# Fitting a nanobody to an eL8-family protein

A hydrophobic patch bordered by charges poses a double problem: a binder must cover the nonpolar side chains while leaving nearby polar groups with partners or access to water. The target here, a ribosomal protein eL8/eL30/eS12/Gadd45 domain-containing protein from Thermoactinomycetaceae, offered such a patch on a largely helical surface. All structures and outcomes were computed, and none was confirmed by experiment.

Target sequence: MDKLYQLLGLAMRAGKVVTGEETVLQAIRGGRAHLVLISRDASPNAVKKMTDKCAYYRVPLVQAGTRVELGKAVGKESRVVLAVTDPGFSRTMRKLVQVTDGGDHIGESSRLRIRKTDEHDQQRGFDHPEAHGDQCQQSHERNG

Starting nanobody (VHH): EVQLVESGGGLVQAGGSLRLSCVASGIISEDAVMAWYRQPPGNERDWVATIHGGTTFYADSVKGRFTVSRDNAKNTLYLQMNSLEPEDTATYYCWDLESDIWGQGTLVTVSS

Backbone model:
């Protein structure tokens, strides 16, 4: 973890890290975010929100450190969420998280599934239910 | 154990060029993240440039004038400094992320 934090500091000096929930969301939506880091002590609602946004925009997400540790790494007191805006820094940070812990890599499992299925539109299956007028249905009823 | 030794510093006139070398005595991976820092006289150590794989990053004050490169076969990191200015006068340090080791530094003096 020390190496991850040092690399975050270098990336911040290079102008390749943005901090704060709103700024991170803007970077995700604008295609500038190449990796999002969220602290291990983030609330479940914050994790769900970032997980959903990162999945929609196909941005890798990893969970690492506490909000104080992430904050110190980028010269702040506390930060729950960061976005790395450079693909090179993002790649090495992902490697460091895998080597150091290997545990909760939220984006890794999703990334494997995403890499296996589609390249572009990932929401067809859930946002476009089949028309209800075709509910012939379901007579799977049986008496057991 | 990793050790880093910088060399190539010296006295140069403004507008001139120098090439610094940083030789590592231990094993450094091809994917190593390494950086150059400098400490001007009487000031704190400042970041100059980082190399990560084949990608390089530079402080705004040196962008376009300095170039970092690496020869992995020789375990050597280079800093090519062109169009030197008196404000570039500093002791230059090489640093390796994996080992968190600094070299002893090499002095660059740019005269006007």

Numbering is sequential along each chain and follows no antibody scheme. Each variant was built on, and compared with, the best design so far, and its substitutions were carried forward only where stated.

## p.Phe57Gly/p.Leu97Thr

The pair p.Phe57Gly/p.Leu97Thr greatly hurt predicted binding. The binder's Phe57, in CDR2, had rested against target Lys16, Asp86 and Phe89, and its Leu97, in CDR3, against target Lys3 and Leu7. The variant could not be placed reliably. Lost hydrophobic surface was a plausible cause, though neither substitution was isolated.

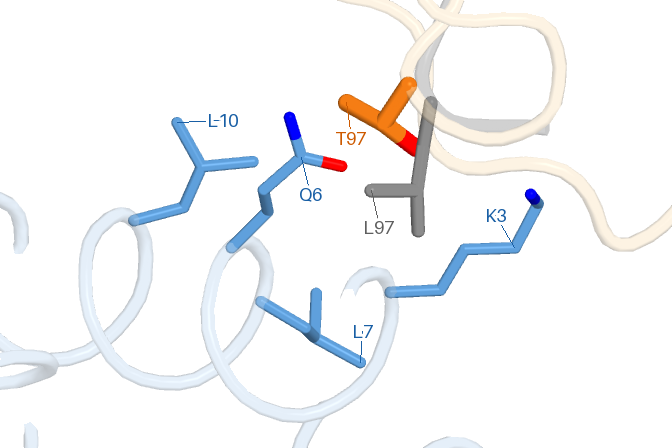
The p.Leu97Thr site laid onto the earlier pose, with the old side chain gray, the new one orange, and target Lys3, Gln6, Leu7 and Leu10 blue. In every panel, a dashed line is a polar contact in that particular model; the text counts only contacts that most of the models share.

## p.Phe57Tyr

With p.Phe57Tyr, the nanobody was predicted to bind more tightly. The ring still met target Lys16 and Phe89, now reached Ala14, and gained a hydrogen bond to Asp86. The added hydroxyl probably gave that carboxylate a partner without sacrificing aromatic packing. Tyr57 was carried forward.

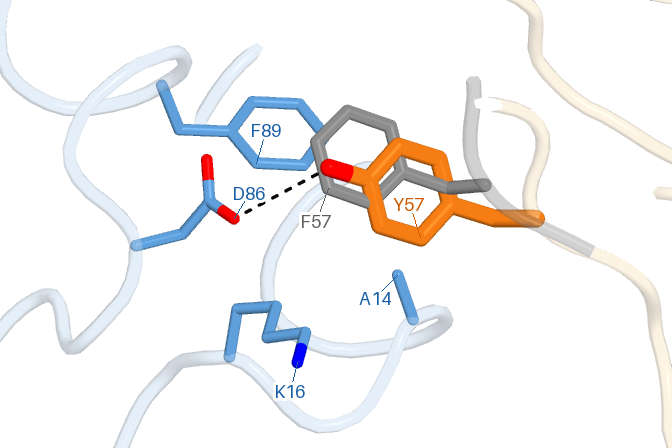
The p.Phe57Tyr site with target Ala14, Lys16, Asp86 and Phe89.

## p.Val33Ile

Under p.Val33Ile, the modelled interaction was disfavoured. In CDR1, valine had touched target Leu7, whereas isoleucine, one carbon larger, touched both Leu7 and Thr92. The added contact did not explain the decline.

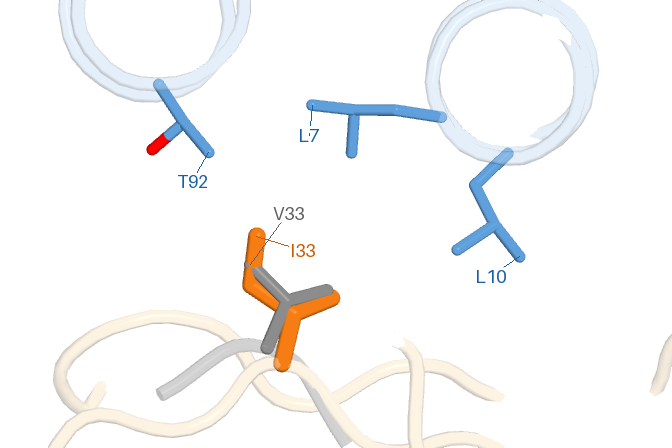
The p.Val33Ile site with target Leu7, Leu10 and Thr92.

## p.Val33Ile/p.His52Pro/p.Thr55Asn

When p.Val33Ile/p.His52Pro/p.Thr55Asn was introduced, the computed verdict was improvement. Ile33 reached target Phe89 as well as Leu7 and Thr92. In CDR2, Pro52 kept histidine's contact with target Phe89 but gave up Gly88 and a hydrogen bond to Thr92. Asn55 hydrogen-bonded to target Asp86, where threonine had lacked a steady partner.

The binder shifted, bringing its Trp47 onto target Leu10 and Ala14, while its Thr50 gained and its Trp95 lost contact with Leu10. Since Ile33 alone had been unfavourable, its effect may have depended on its neighbours. All three substitutions were kept.

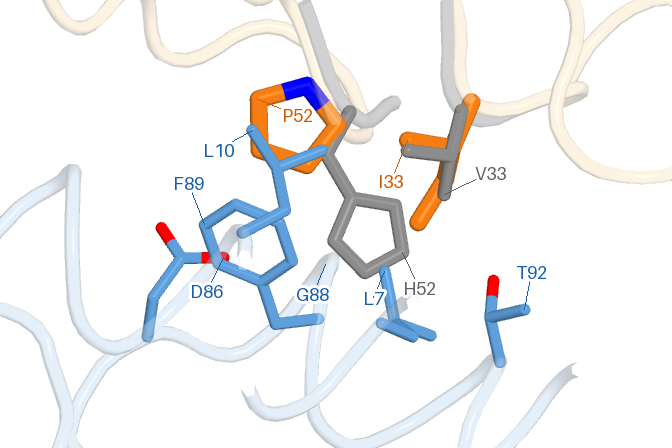
The p.Val33Ile/p.His52Pro sites, with the old binder laid onto the new pose, beside target Leu7, Gly88, Phe89 and Thr92.

## p.Asn55Ser

Binding was modelled for p.Asn55Ser, which hurt it severely. The hydrogen bond to target Asp86 dwindled to a glancing contact, and the binder moved. Serine was probably too short to stand in for the amide.

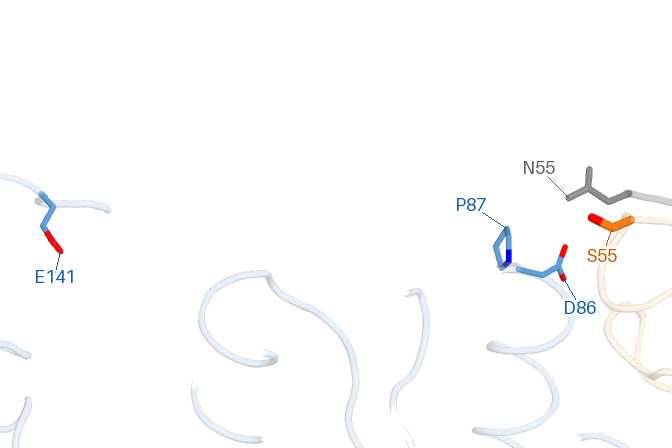
The p.Asn55Ser site with target Asp86 and Pro87.

## p.Ile33Val/p.Asn55Thr/p.Tyr57Phe

With the reversions p.Ile33Val/p.Asn55Thr/p.Tyr57Phe, the nanobody was expected to bind far more loosely. Val33 no longer reached target Phe89, and both hydrogen bonds to target Asp86 vanished, although Phe57 preserved the ring's packing. New contacts elsewhere in the shifted pose apparently could not compensate.

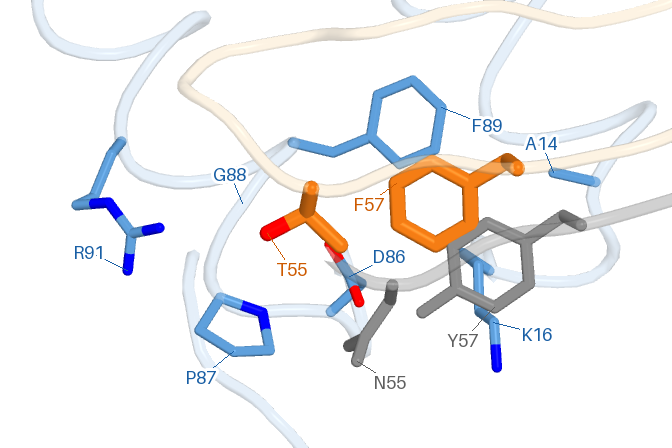
The p.Asn55Thr/p.Tyr57Phe sites with target Ala14, Lys16, Asp86 and Phe89.

## p.Asn55His/p.Thr56Val

Under p.Asn55His/p.Thr56Val, the predicted interaction was strongly disfavoured. His55 lost the hydrogen bond to target Asp86, and the pose changed. Binder position 56 made no steady contact before or after, so the missing bond was the likelier, though unproven, cause.

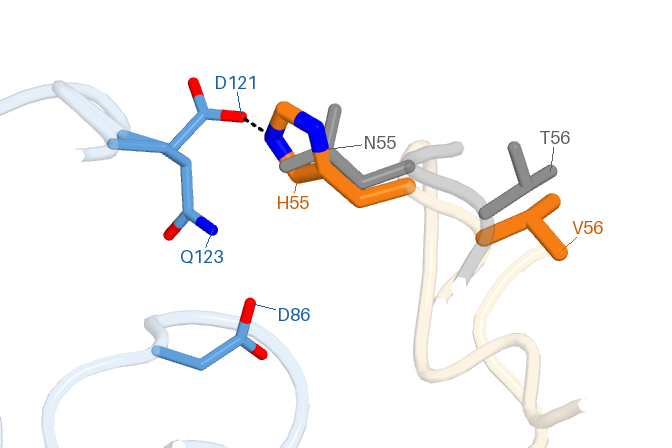
The p.Asn55His/p.Thr56Val sites, with the old binder laid onto the new pose, beside target Asp86, Asp121 and Gln123.

## p.Gly54Tyr/p.Leu97Lys/p.Asp100Leu

For p.Gly54Tyr/p.Leu97Lys/p.Asp100Leu, the computed verdict was severe impairment. Binder Gly54 had lacked a steady contact, Leu97 had lain against target Leu7, and Asp100 had hydrogen-bonded to target Gln6. No dependable pose emerged, so reduced loop flexibility, a charge beside leucine and a lost hydrogen bond all remained possible explanations.

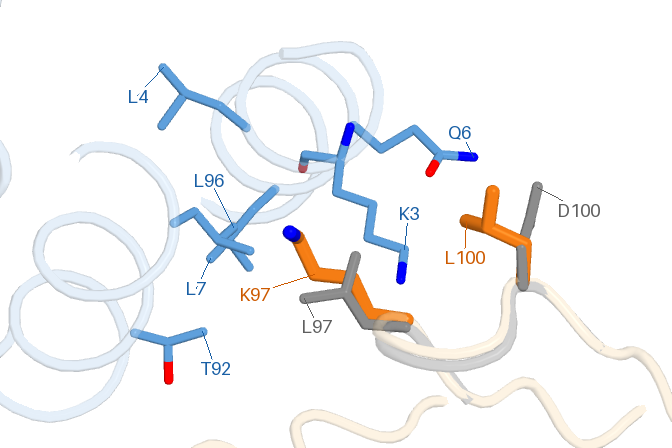
The p.Leu97Lys/p.Asp100Leu sites laid onto the earlier pose, with target Lys3, Gln6 and Leu7.

## p.Leu97Ile

Binding was modelled for p.Leu97Ile, which neither clearly helped nor hurt. Either isomer lay against target Leu7. Binder Trp95 gained contact with target Gln6, and binder Glu98 formed a salt bridge with target Lys95, without evident benefit. Leu97 stayed.

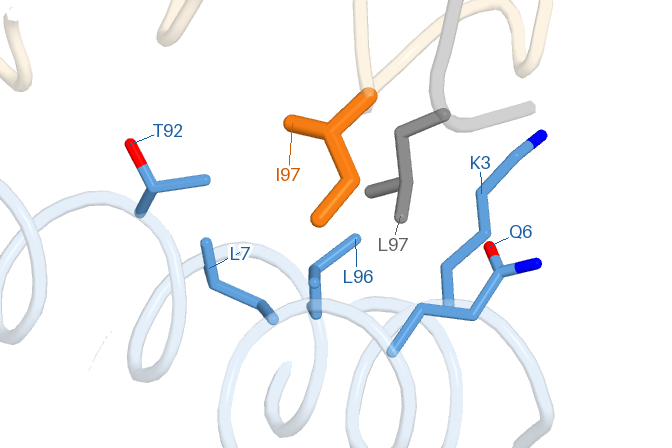
The p.Leu97Ile site with target Lys3, Gln6 and Leu7.

## p.Thr50Leu

With p.Thr50Leu, the nanobody was predicted to bind much more loosely. This CDR2 side chain now touched target Phe89 as well as Leu10, but the binder shifted. Its Ile33 left target Phe89, its Tyr57 left Ala14, and its Asn55 lost the bond to Asp86. The bulkier leucine seemed to gain packing at its neighbours' expense.

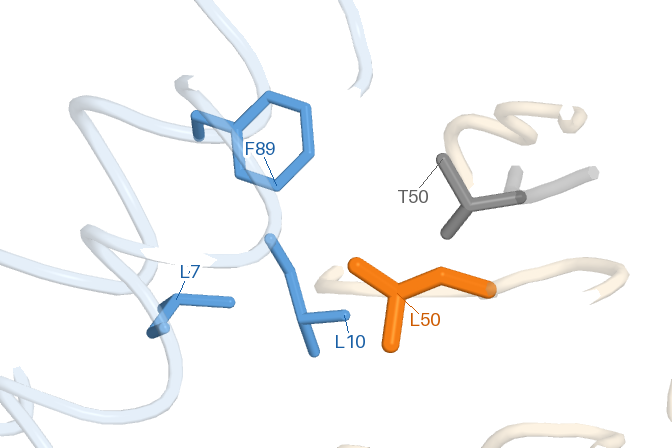
The p.Thr50Leu site with target Leu7, Leu10 and Phe89.

## p.Asn55Gln

Under p.Asn55Gln, the modelled interaction was disfavoured. Glutamine retained the amide but lost the hydrogen bond to target Asp86. Its extra methylene probably misplaced the donor, suggesting that reach mattered alongside chemistry.

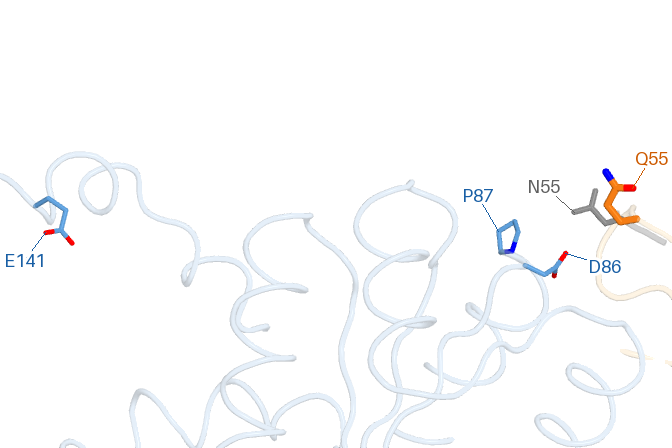
The p.Asn55Gln site with target Asp86 and Pro87.

## p.Thr50Asn/p.Tyr58Leu

When p.Thr50Asn/p.Tyr58Leu was introduced, the prediction was a large impairment, and the binder's placement became uncertain. Asparagine may have been too polar to replace Thr50 against target Leu10. Binder Tyr58 had made no steady target contact, but might have supported CDR2.

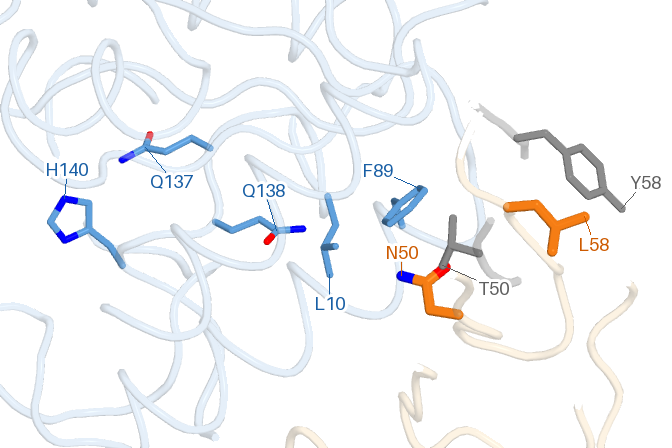
The p.Thr50Asn/p.Tyr58Leu sites with target Leu10, Phe89 and Gln138.

## p.Thr50Leu/p.Gly54Val/p.Asp100Glu

The combination p.Thr50Leu/p.Gly54Val/p.Asp100Glu greatly hurt computed binding. Again the pose shifted, and Leu50 gained target Phe89 while Ile33 lost it. Val54, like glycine, found no steady partner, and Glu100 only grazed target Lys3 and Gln6 in place of aspartate's hydrogen bond. Crowding by Leu50 fitted the result, although the other substitutions could have contributed.

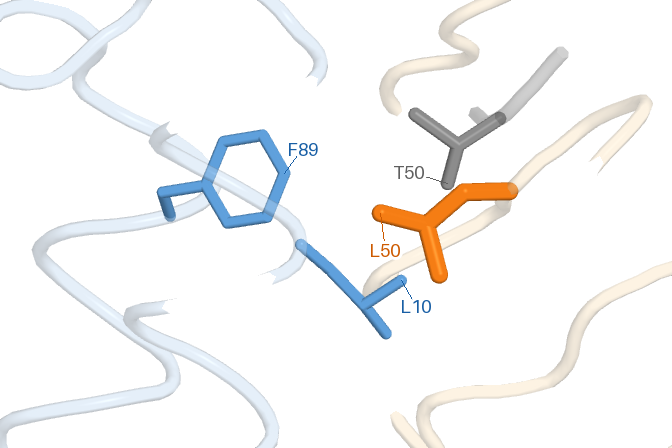
The p.Thr50Leu site with target Leu10 and Phe89.

## p.Tyr57Ser

With p.Tyr57Ser, the nanobody was expected to bind far more weakly. Tyrosine had spanned target Ala14, Lys16, Asp86 and Phe89, whereas serine yielded no reliable complex. A hydroxyl was apparently insufficient without the ring that positioned it.

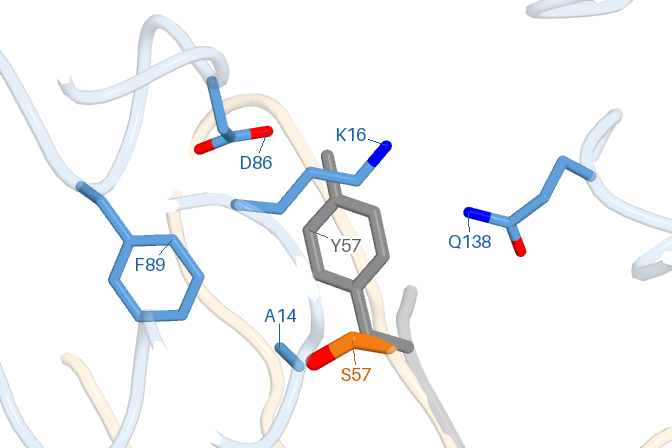
The p.Tyr57Ser site laid onto the earlier pose, with target Ala14, Lys16, Asp86 and Phe89.

## p.Tyr57Arg

Under p.Tyr57Arg, the predicted interaction was strongly disfavoured, and no trustworthy pose resulted. Arginine could in principle have paired with target Asp86, but it may have been repelled by target Lys16 and matched the ring's packing poorly.

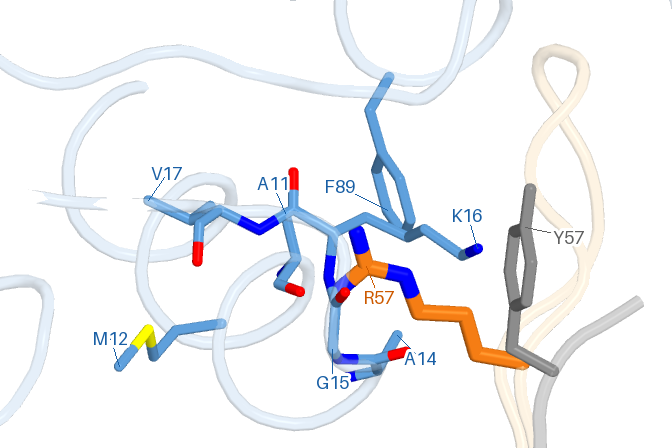
The p.Tyr57Arg site laid onto the earlier pose, with target Ala14, Lys16 and Phe89.

## p.Leu97Ala/p.Ser99Tyr

For p.Leu97Ala/p.Ser99Tyr, the computed verdict was improvement. Binder position 97 exchanged packing against target Leu7 for a backbone hydrogen bond to Lys3, and the shifted pose brought binder Trp95 against target Gln6. Tyr99, like serine before it, had no steady contact. CDR3 may have settled differently, but neither substitution could be credited alone. Both were kept.

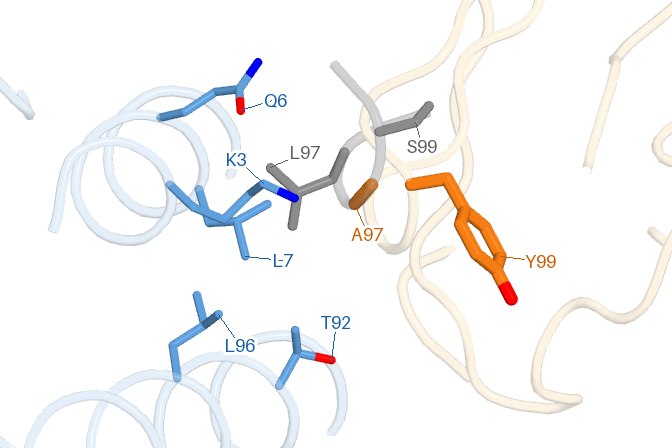
The p.Leu97Ala/p.Ser99Tyr sites with target Lys3, Gln6 and Leu7.

## The design carrying p.Val33Ile/p.His52Pro/p.Thr55Asn/p.Phe57Tyr/p.Leu97Ala/p.Ser99Tyr

These substitutions gave the best design overall, which had a confidently modelled interface and was predicted to bind far better than the starting nanobody.

Final sequence: EVQLVESGGGLVQAGGSLRLSCVASGIISEDAIMAWYRQPPGNERDWVATIPGGNTYYADSVKGRFTVSRDNAKNTLYLQMNSLEPEDTATYYCWDAEYDIWGQGTLVTVSS

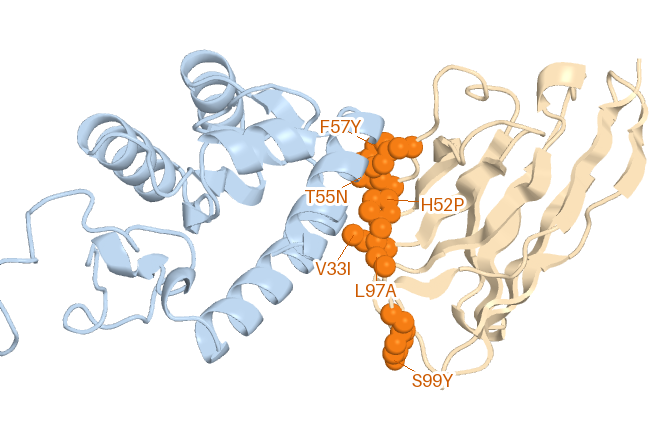
The whole final complex, with the target pale blue, the binder pale orange, and side chains differing from the start as orange spheres.

The predictions favoured a binder that covered target Leu7, Leu10 and Phe89 without crowding them. Binder Ile33, Trp47, Thr50, Pro52 and Trp95 supplied that cover. At the rim, binder Asp31 formed salt bridges with target Arg91 and Lys95, and binder Asp46 with target Arg13, although neither aspartate was varied. Position 97 did not need a large side chain, at least alongside Tyr99.

The clearest predicted preference was for two neutral hydrogen-bond donors facing target Asp86: an amide of asparagine's length at binder position 55, and a hydroxyl on an aromatic ring at 57. The predictions argued against shortening or lengthening Asn55, removing the ring of Tyr57 or replacing it with a positive charge, and enlarging Thr50 to leucine.